The target was the enamine deaminase RidA from the Terrabacteria group.

Target sequence: MNQNIKLLRNSNLADVSYAYASEIAEGSKIYHLAGACPLDRDGKVPENLSIGEQATLCVENIQSVLAQIGATLKDIAYTRVLVATQDRDDLVEAWHAYEAFMGEHDAPSTLHGVTVLGYPNQKVEIEVVVAIK

Starting binder sequence: GYRIEYALSFSGNLVIYLADGMRATVQIKLNIGDDTPEEALRRIDAAIDAEAAELDDEEARRLLRALKSDEELKRRVRRVKQ

Predicted starting complex, target first:
């Protein structure tokens, strides 16, 4: 069991699908990961991915970085999910795909619609902060 | 109510989940990157049957089983294996 990150609840606030805060244990190494884009190995965003599938690929690319530093998704302290859309349903789709990977580790998160993301075809980007000992 | 959704990446990671509002509950998680298309489809069908047998909620069970007939999912599985 990883006790490096404590997820904080608040019974005075709405019951939501994420913790309201995370506490990082003293002495932890903190990694700010680059925003994960849904890139394949050729550096392209595949044309036929749904919003949820782009989110899935973002998380997979995050997992590759986590493996390199000896971390797992349970070491994520904070997440920002960005979706290039004006449609709230697209935000929800990206969120569902992301949350499905996180399981019970519902780290504090934000979910934003944005005008455009940096790569051609890119509709999703996921930024994470990670803490390990 | 519930909706059944899935995400399948080109690297072969498949996640099938029940969505209810902003909450998603993973029902099935498979990596099919090393499977032939026929093996992948068999593993997906078997996983659906196994998970549906564990569900108490009749509507959730029905929605999950309906994925066995989802032509878009089958098309995506075959494309991953090319």
């Amino acid at each position: 069991m990883n006790q490096n990150i404590k997820l904080l609840r608040n019974s005075n606030l709405a019951d939501v699908s994420y913790a309201y805060a995370s506490e990082i244990a003293e002495g932890s190494k903190i990694y700010h990961l680059a925003g994960a884009c849904p890139l394949d190995r050729d550096g392209k965003v595949p044309e036929n991915l749904s919003i949820g599938e782009q989110a899935t690929l973002c998380v997979e690319n995050i997992q590759s970085v986590l493996a390199q530093i000896g971390a797992t998704l349970k070491d994520i302290a904070y997440t920002r999910v960005l979706v290039a859309t004006q449609d709230r349903d697209d935000l929800v789709e990206a969120w569902h795909a992301y949350e499905a990977f996180m399981g019970e580790h519902d780290a504090p998160s934000t979910l934003h619609g944005v005008t455009v993301l940096g790569y051609p075809n890119q509709k999703v980007e996921i930024e994470v902060v990670v803490a390990i000992k | 109510g519930y909706r059944i959704e899935y995400a399948l990446s080109f690297s072969g990671n498949l996640v099938i989940y029940l969505a209810d509002g902003m909450r998603a509950t993973v029902q099935i998680k498979l990596n099919i990157g090393d499977d032939t298309p026929e093996e992948a489809l068999r593993r997906i069908d078997a996983a659906i049957d196994a998970e549906a047998a564990e569900l108490d909620d009749e509507e959730a069970r029905r929605l999950l089983r309906a994925l066995k007939s989802d032509e878009e999912l089958k098309r995506r599985v075959r494309r991953v294996k090319q």

All structures and binding changes described here were predicted computationally, not observed.

## Mutant 1: position 76

Mutating R to W at position 76, in the binder's third helix, was predicted to be detrimental. Neither the starting design nor this mutant could be placed reliably on the target, so no contact explained why a bulky aromatic fared worse than a positive charge. R76 was kept.

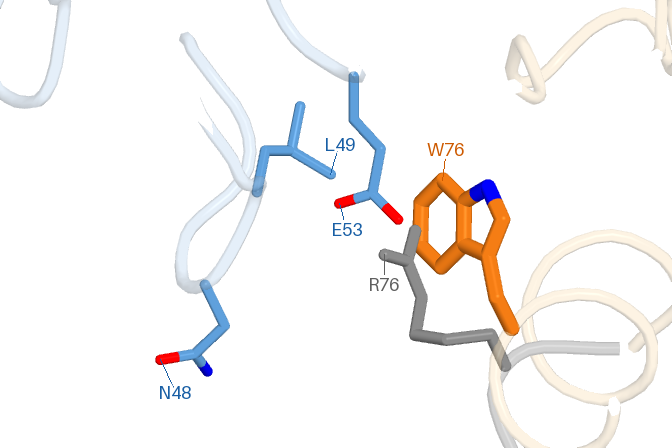
R to W at position 76, with the old side chain in gray, the new one in orange and target residues N48, L49 and E53 in blue. Throughout, dashed lines are the polar contacts of just the one model drawn; the discussion ignores those that don't recur across predictions.

## Mutant 2: position 7

With A to S at position 7 installed, the binder was predicted to be inferior to the starting design. Adding a hydroxyl to the first strand left the binding mode unresolved, and the mutation was dropped.

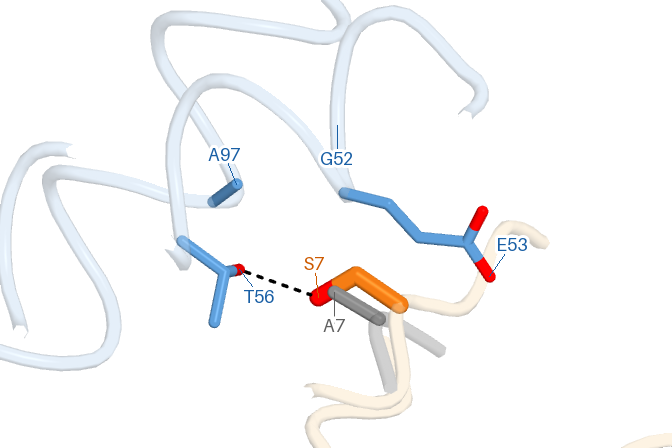
A to S at position 7, with target residues G52, E53, T56 and A97.

## Mutant 3: position 7

After mutation of A to I at position 7, binding was expected to decrease relative to the start. Alanine had now outperformed both a polar and a hydrophobic replacement, and it stayed. This suggested a preference for a small side chain, though no reliable complex was available to confirm it.

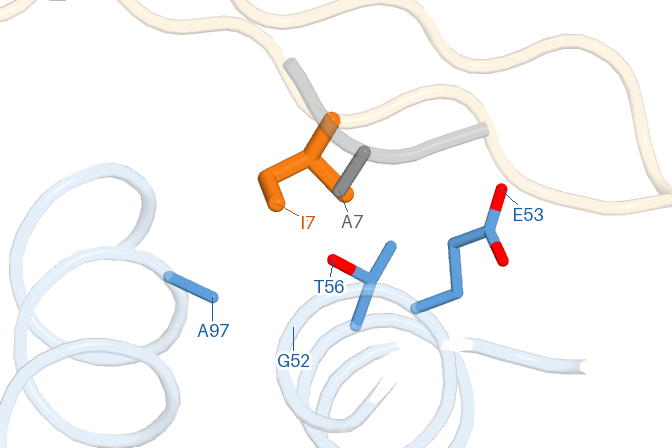
A to I at position 7, with target residues G52, E53, T56 and A97.

## Mutant 4: position 9

Predicted affinity for S to K at position 9 declined from that of the starting design. The long, positive side chain on the first strand produced no well-defined complex, leaving the cause unclear. S9 was retained.

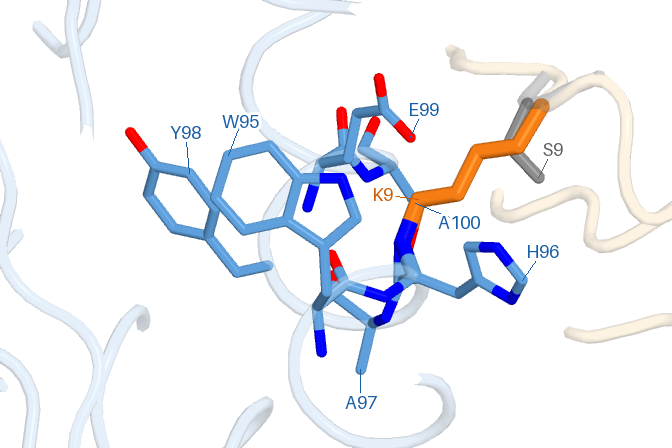
S to K at position 9, with the old binder overlaid on the new pose beside target residues W95 to A100.

## Mutant 5: position 19

The computed outcome of A to V at position 19 was a loss in target engagement. The mutation added branched bulk to the second strand, but the binder's placement remained too uncertain to interpret. Alanine stayed.

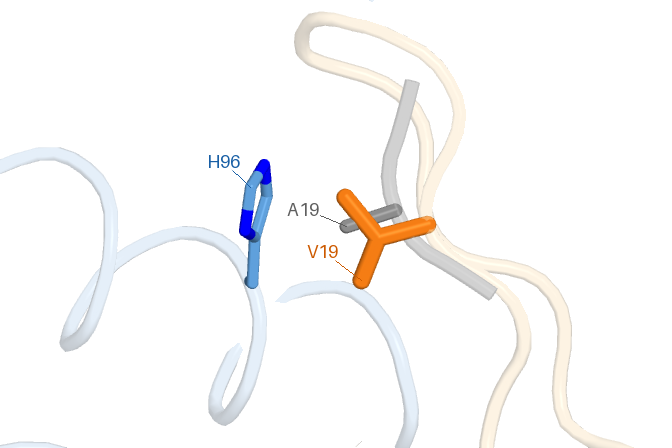
A to V at position 19, with target residue H96.

## Mutant 6: position 76

Mutating R to I at position 76 was predicted to be detrimental. Again there were no dependable contacts, although the losses with both tryptophan and isoleucine hinted that this helical position favored charge over hydrophobicity. The starting design remained the best so far.

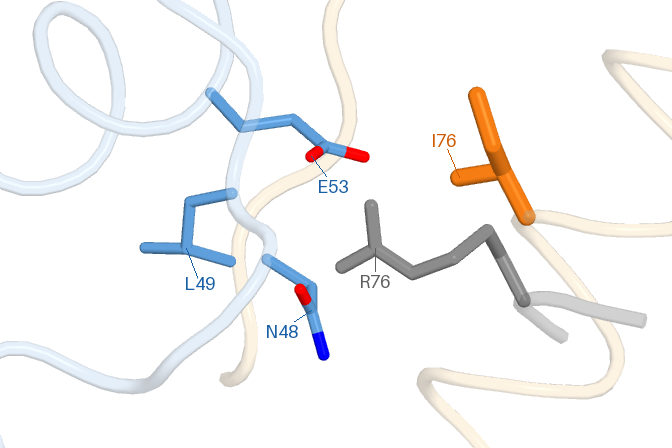
R to I at position 76, with target residues N48, L49 and E53.

## Mutant 7: position 8

With L to V at position 8 installed, the binder was predicted to be superior to the start. A well-defined complex emerged, with a backbone hydrogen bond linking binder V8 to target E53. Because β-branched residues favor extended conformations, valine may have helped by steadying the first strand. This mutant became the best design so far.

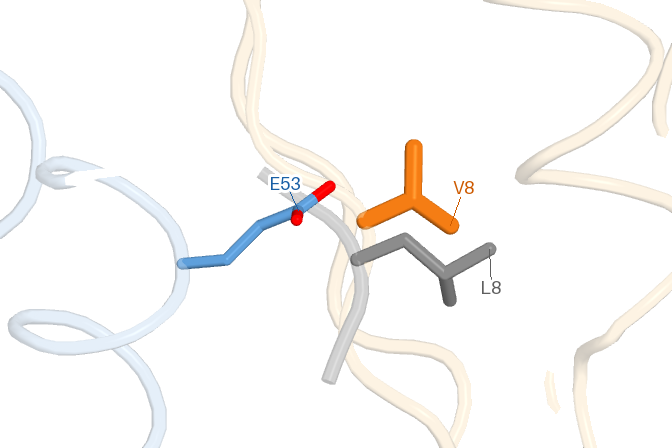
L to V at position 8, with target residue E53.

## Mutant 8: position 27

After mutation of Q to L at position 27, binding was expected to fall below that of the best design so far. Q27, on the binder's third strand, had rested against target A100, whereas the mutant had no reliable placement. Leucine is similar in size but cannot hydrogen-bond through its side chain, so polarity may have mattered. The mutation was discarded.

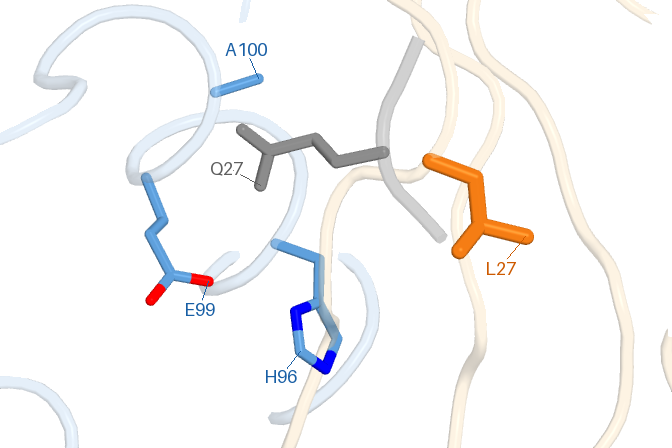
Q to L at position 27, with the mutant overlaid on the earlier design's pose beside target residues H96, E99 and A100.

## Mutant 9: position 29

Predicted affinity for K to I at position 29 declined steeply. K29, also on the binder's third strand, had lain against target A100 and F101, and with isoleucine the complex became uncertain. Lysine's long, flexible chain probably reached this hydrophobic patch in a way that a shorter, branched one could not. K29 was kept.

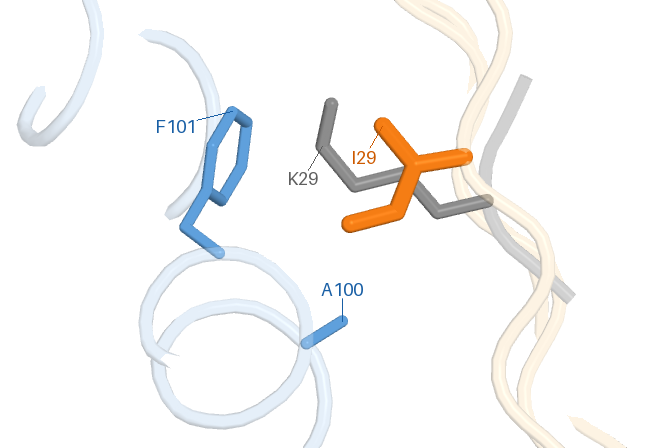
K to I at position 29, with target residues A100 and F101.

## Mutant 10: position 3

The modelled outcome of R to D at position 3 was a large loss in engagement. R3, on the binder's first strand, had packed against target D89 and formed a salt bridge with it, while the mutant lacked a defined binding mode. Reversing the charge presumably turned attraction into repulsion, and the mutation was rejected.

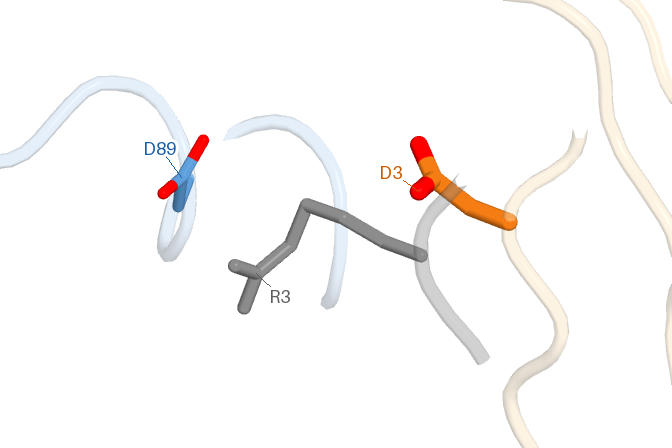
R to D at position 3, with target residue D89.

## Mutant 11: position 8

Mutating V to R at position 8 was predicted to be strongly detrimental. The well-defined complex disappeared, along with the backbone hydrogen bond to target E53. Although its charge might seem to suit a glutamate, arginine lacks β-branching, as did the original leucine, suggesting that strand geometry mattered more here. V8 stayed.

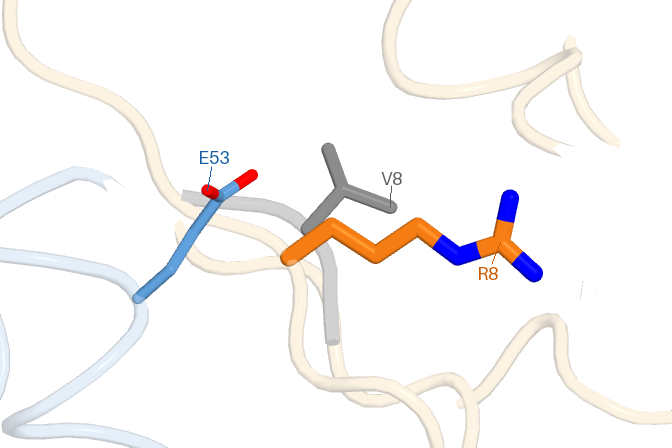
V to R at position 8, with target residue E53.

## Mutant 12: position 3

With R to K at position 3 installed, the binder was predicted to be roughly equivalent to the best design so far. Lysine gave up arginine's packing against target D89 but preserved the salt bridge, pointing to positive charge as the important feature. R3 was retained.

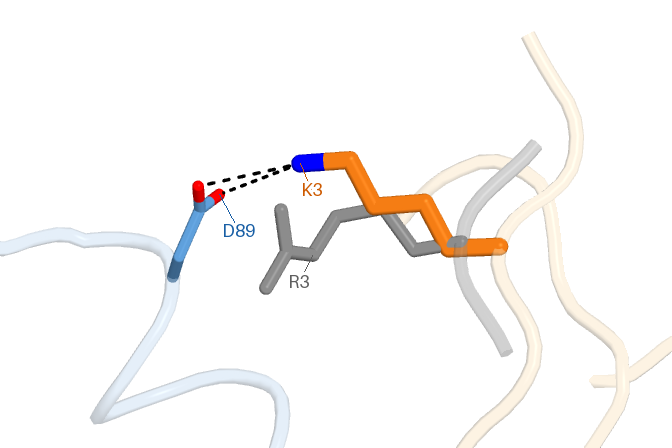
R to K at position 3, with target residue D89.

## Mutant 13: position 3

After mutation of R to V at position 3, binding was expected to decrease sharply. Valine could not form the salt bridge with target D89, and the binder no longer had a convincing placement. Removing the positive charge thus appeared to be damaging even without introducing repulsion. Arginine stayed.

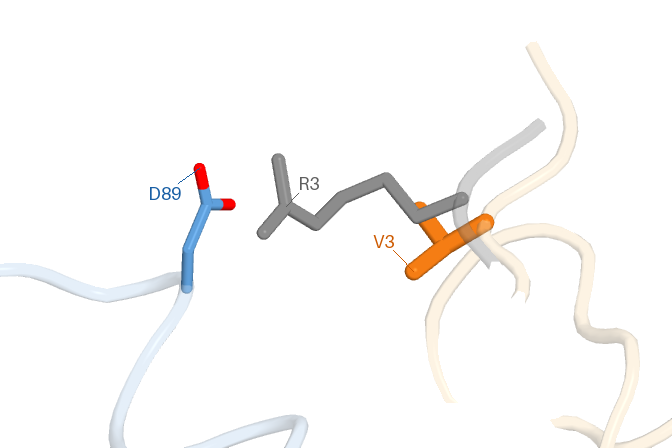
R to V at position 3, with target residue D89.

## Mutant 14: position 10

Predicted affinity for F to P at position 10 improved on the best design so far. In this binder loop, phenylalanine had contacted target P46 and L49, whereas proline contacted only L49. The contacts alone did not explain the gain, but proline's constrained backbone may have held the loop in a suitable shape. The mutation was carried forward.

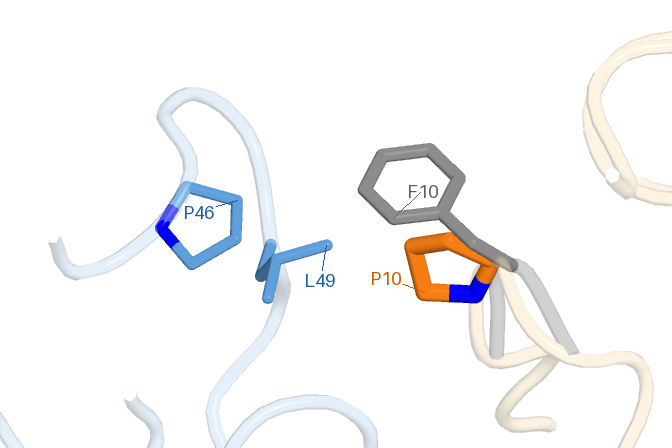
F to P at position 10, with target residues P46 and L49.

## Mutant 15: position 27

The computed outcome of Q to Y at position 27 was improved engagement. In the best design so far, glutamine only grazed target H96, E99 and A100. Tyrosine packed against all three and hydrogen-bonded to H96. It probably suited this helical surface by combining a broad ring with a polar group, both of which leucine had lacked. Y27 was adopted.

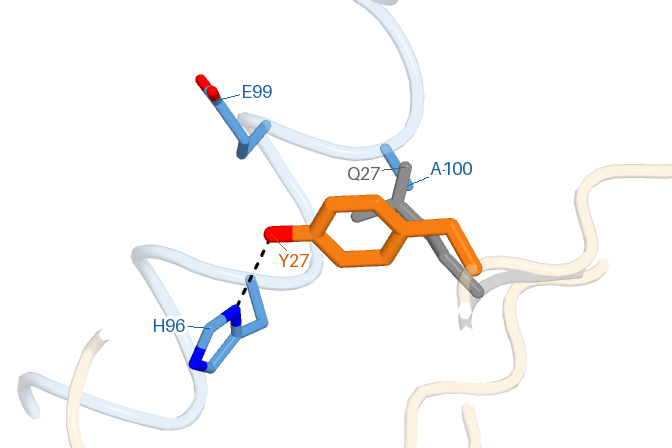
Q to Y at position 27, with target residues H96, E99 and A100.

## Mutant 16: position 25

Mutating T to V at position 25 was predicted to be beneficial. Neither residue at this third-strand position made a lasting contact with the target, and binder R23 lost both its salt bridge with target D15 and its hydrogen bond to that residue's backbone. The contacts therefore did not account for the gain, which may have arisen within the binder's own fold. V25 was carried forward.

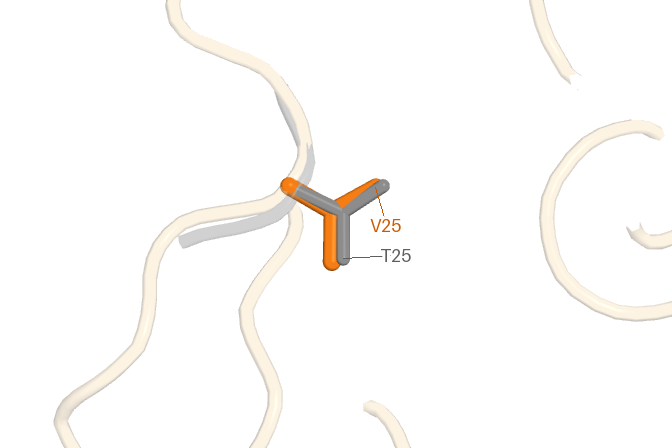
T to V at position 25, with no target residue close enough to be drawn.

## Mutant 17: positions 5, 11 and 76

With E to G at position 5, S to R at position 11 and R to K at position 76 installed together, the binder was predicted to be superior to the best design so far. Binder E5, on the first strand, had sat near the similarly charged target E93. Glycine made no persistent contact and may have relieved that repulsion.

In the binder's loop, S11 had only hydrogen-bonded to target E60. Arginine formed a salt bridge with E60, packed against target L57 and E60, and hydrogen-bonded to target N61 and the backbone of target L39. Binder K76 preserved the packing and salt bridge that R76 had made with target E53, and binder S9 gained a contact with target T56. All three mutations were kept, but none had been tested alone, so none could be credited individually.

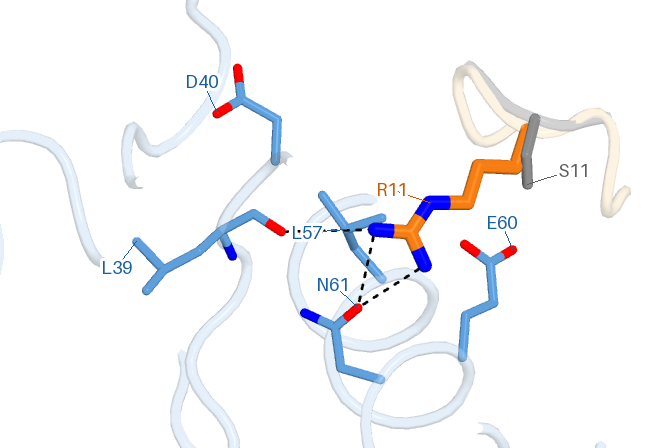
S to R at position 11, with target residues L39, D40, L57, E60 and N61.

## Mutant 18: positions 3, 9 and 29

Once R to A at position 3, S to D at position 9 and K to D at position 29 were combined, binding was expected to fall far below that of the best design so far. Binder R3 had formed a salt bridge with target D89 and packed against D89 and V92. Binder S9 had touched target T56 and hydrogen-bonded to E60, and binder K29 had rested on target F101.

The mutant could not be placed reliably. Removing two positive charges and adding two negative ones plausibly made the binder a poor match for this acidic surface, although the individual effects could not be separated. All three mutations were discarded.

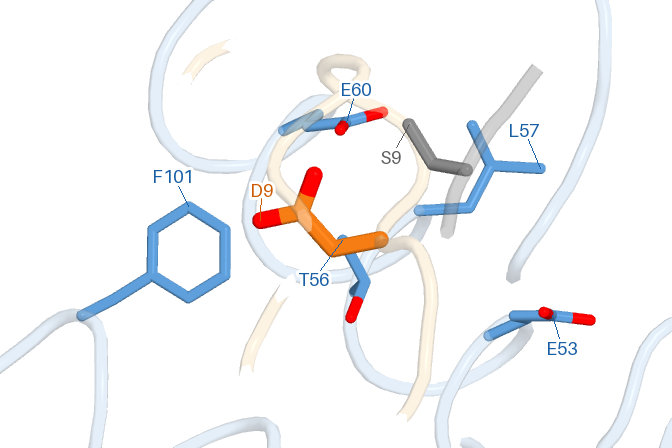
S to D at position 9, with the mutant overlaid on the earlier design's pose beside target residues E53, T56, L57, E60 and F101.

## The final design and the target's preferences

Mutant 17 was the best design overall, with a confidently modelled interface and far better predicted binding than the start. It carried G5, V8, P10, R11, V25, Y27 and K76.

Final binder sequence: GYRIGYAVSPRGNLVIYLADGMRAVVYIKLNIGDDTPEEALRRIDAAIDAEAAELDDEEARRLLRALKSDEELKRKVRRVKQ

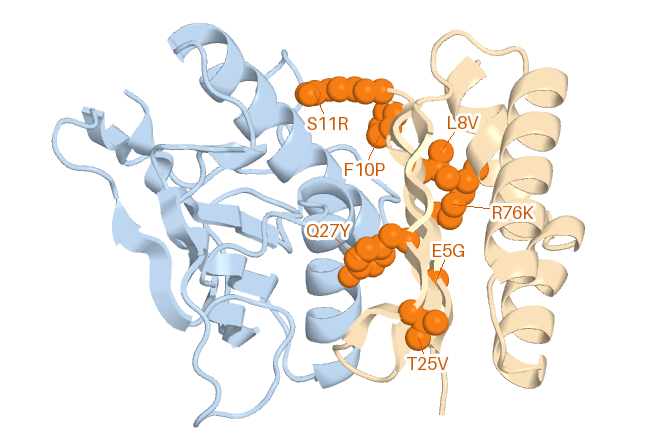
The final complex, with the target in pale blue, the binder in pale orange and side chains that differ from the start as orange spheres.

The predictions favored long, positive binder side chains facing the target's acidic residues: arginine or lysine at position 3 for D89 and, on less direct evidence, arginine at position 11 for E60 and lysine or arginine at position 76 for E53. Binder R79 also paired with target E53, while binder S9 and N13 hydrogen-bonded to target E60.

Along the target helix spanning V92 to F101, the predictions favored a polar aromatic at binder position 27 and a long lysine at position 29. Binder V15, Y17, A19 and M22 supplied further packing there, although only position 19 was varied. Shape appeared to matter as well, with valine preferred at binder strand positions 8 and 25 and proline at loop position 10.

The predictions disfavored a neutral or acidic residue at binder position 3, larger side chains at positions 7 and 19, and the hydrophobic replacements L27, I29, I76 and W76. They also suggested avoiding acidic residues opposite the target's carboxylates. Positive charge was not favored everywhere, however: arginine at position 8 and lysine at position 9 both reduced predicted binding, so charge seemed to help where the side chain could reach an acidic partner without disturbing the strand.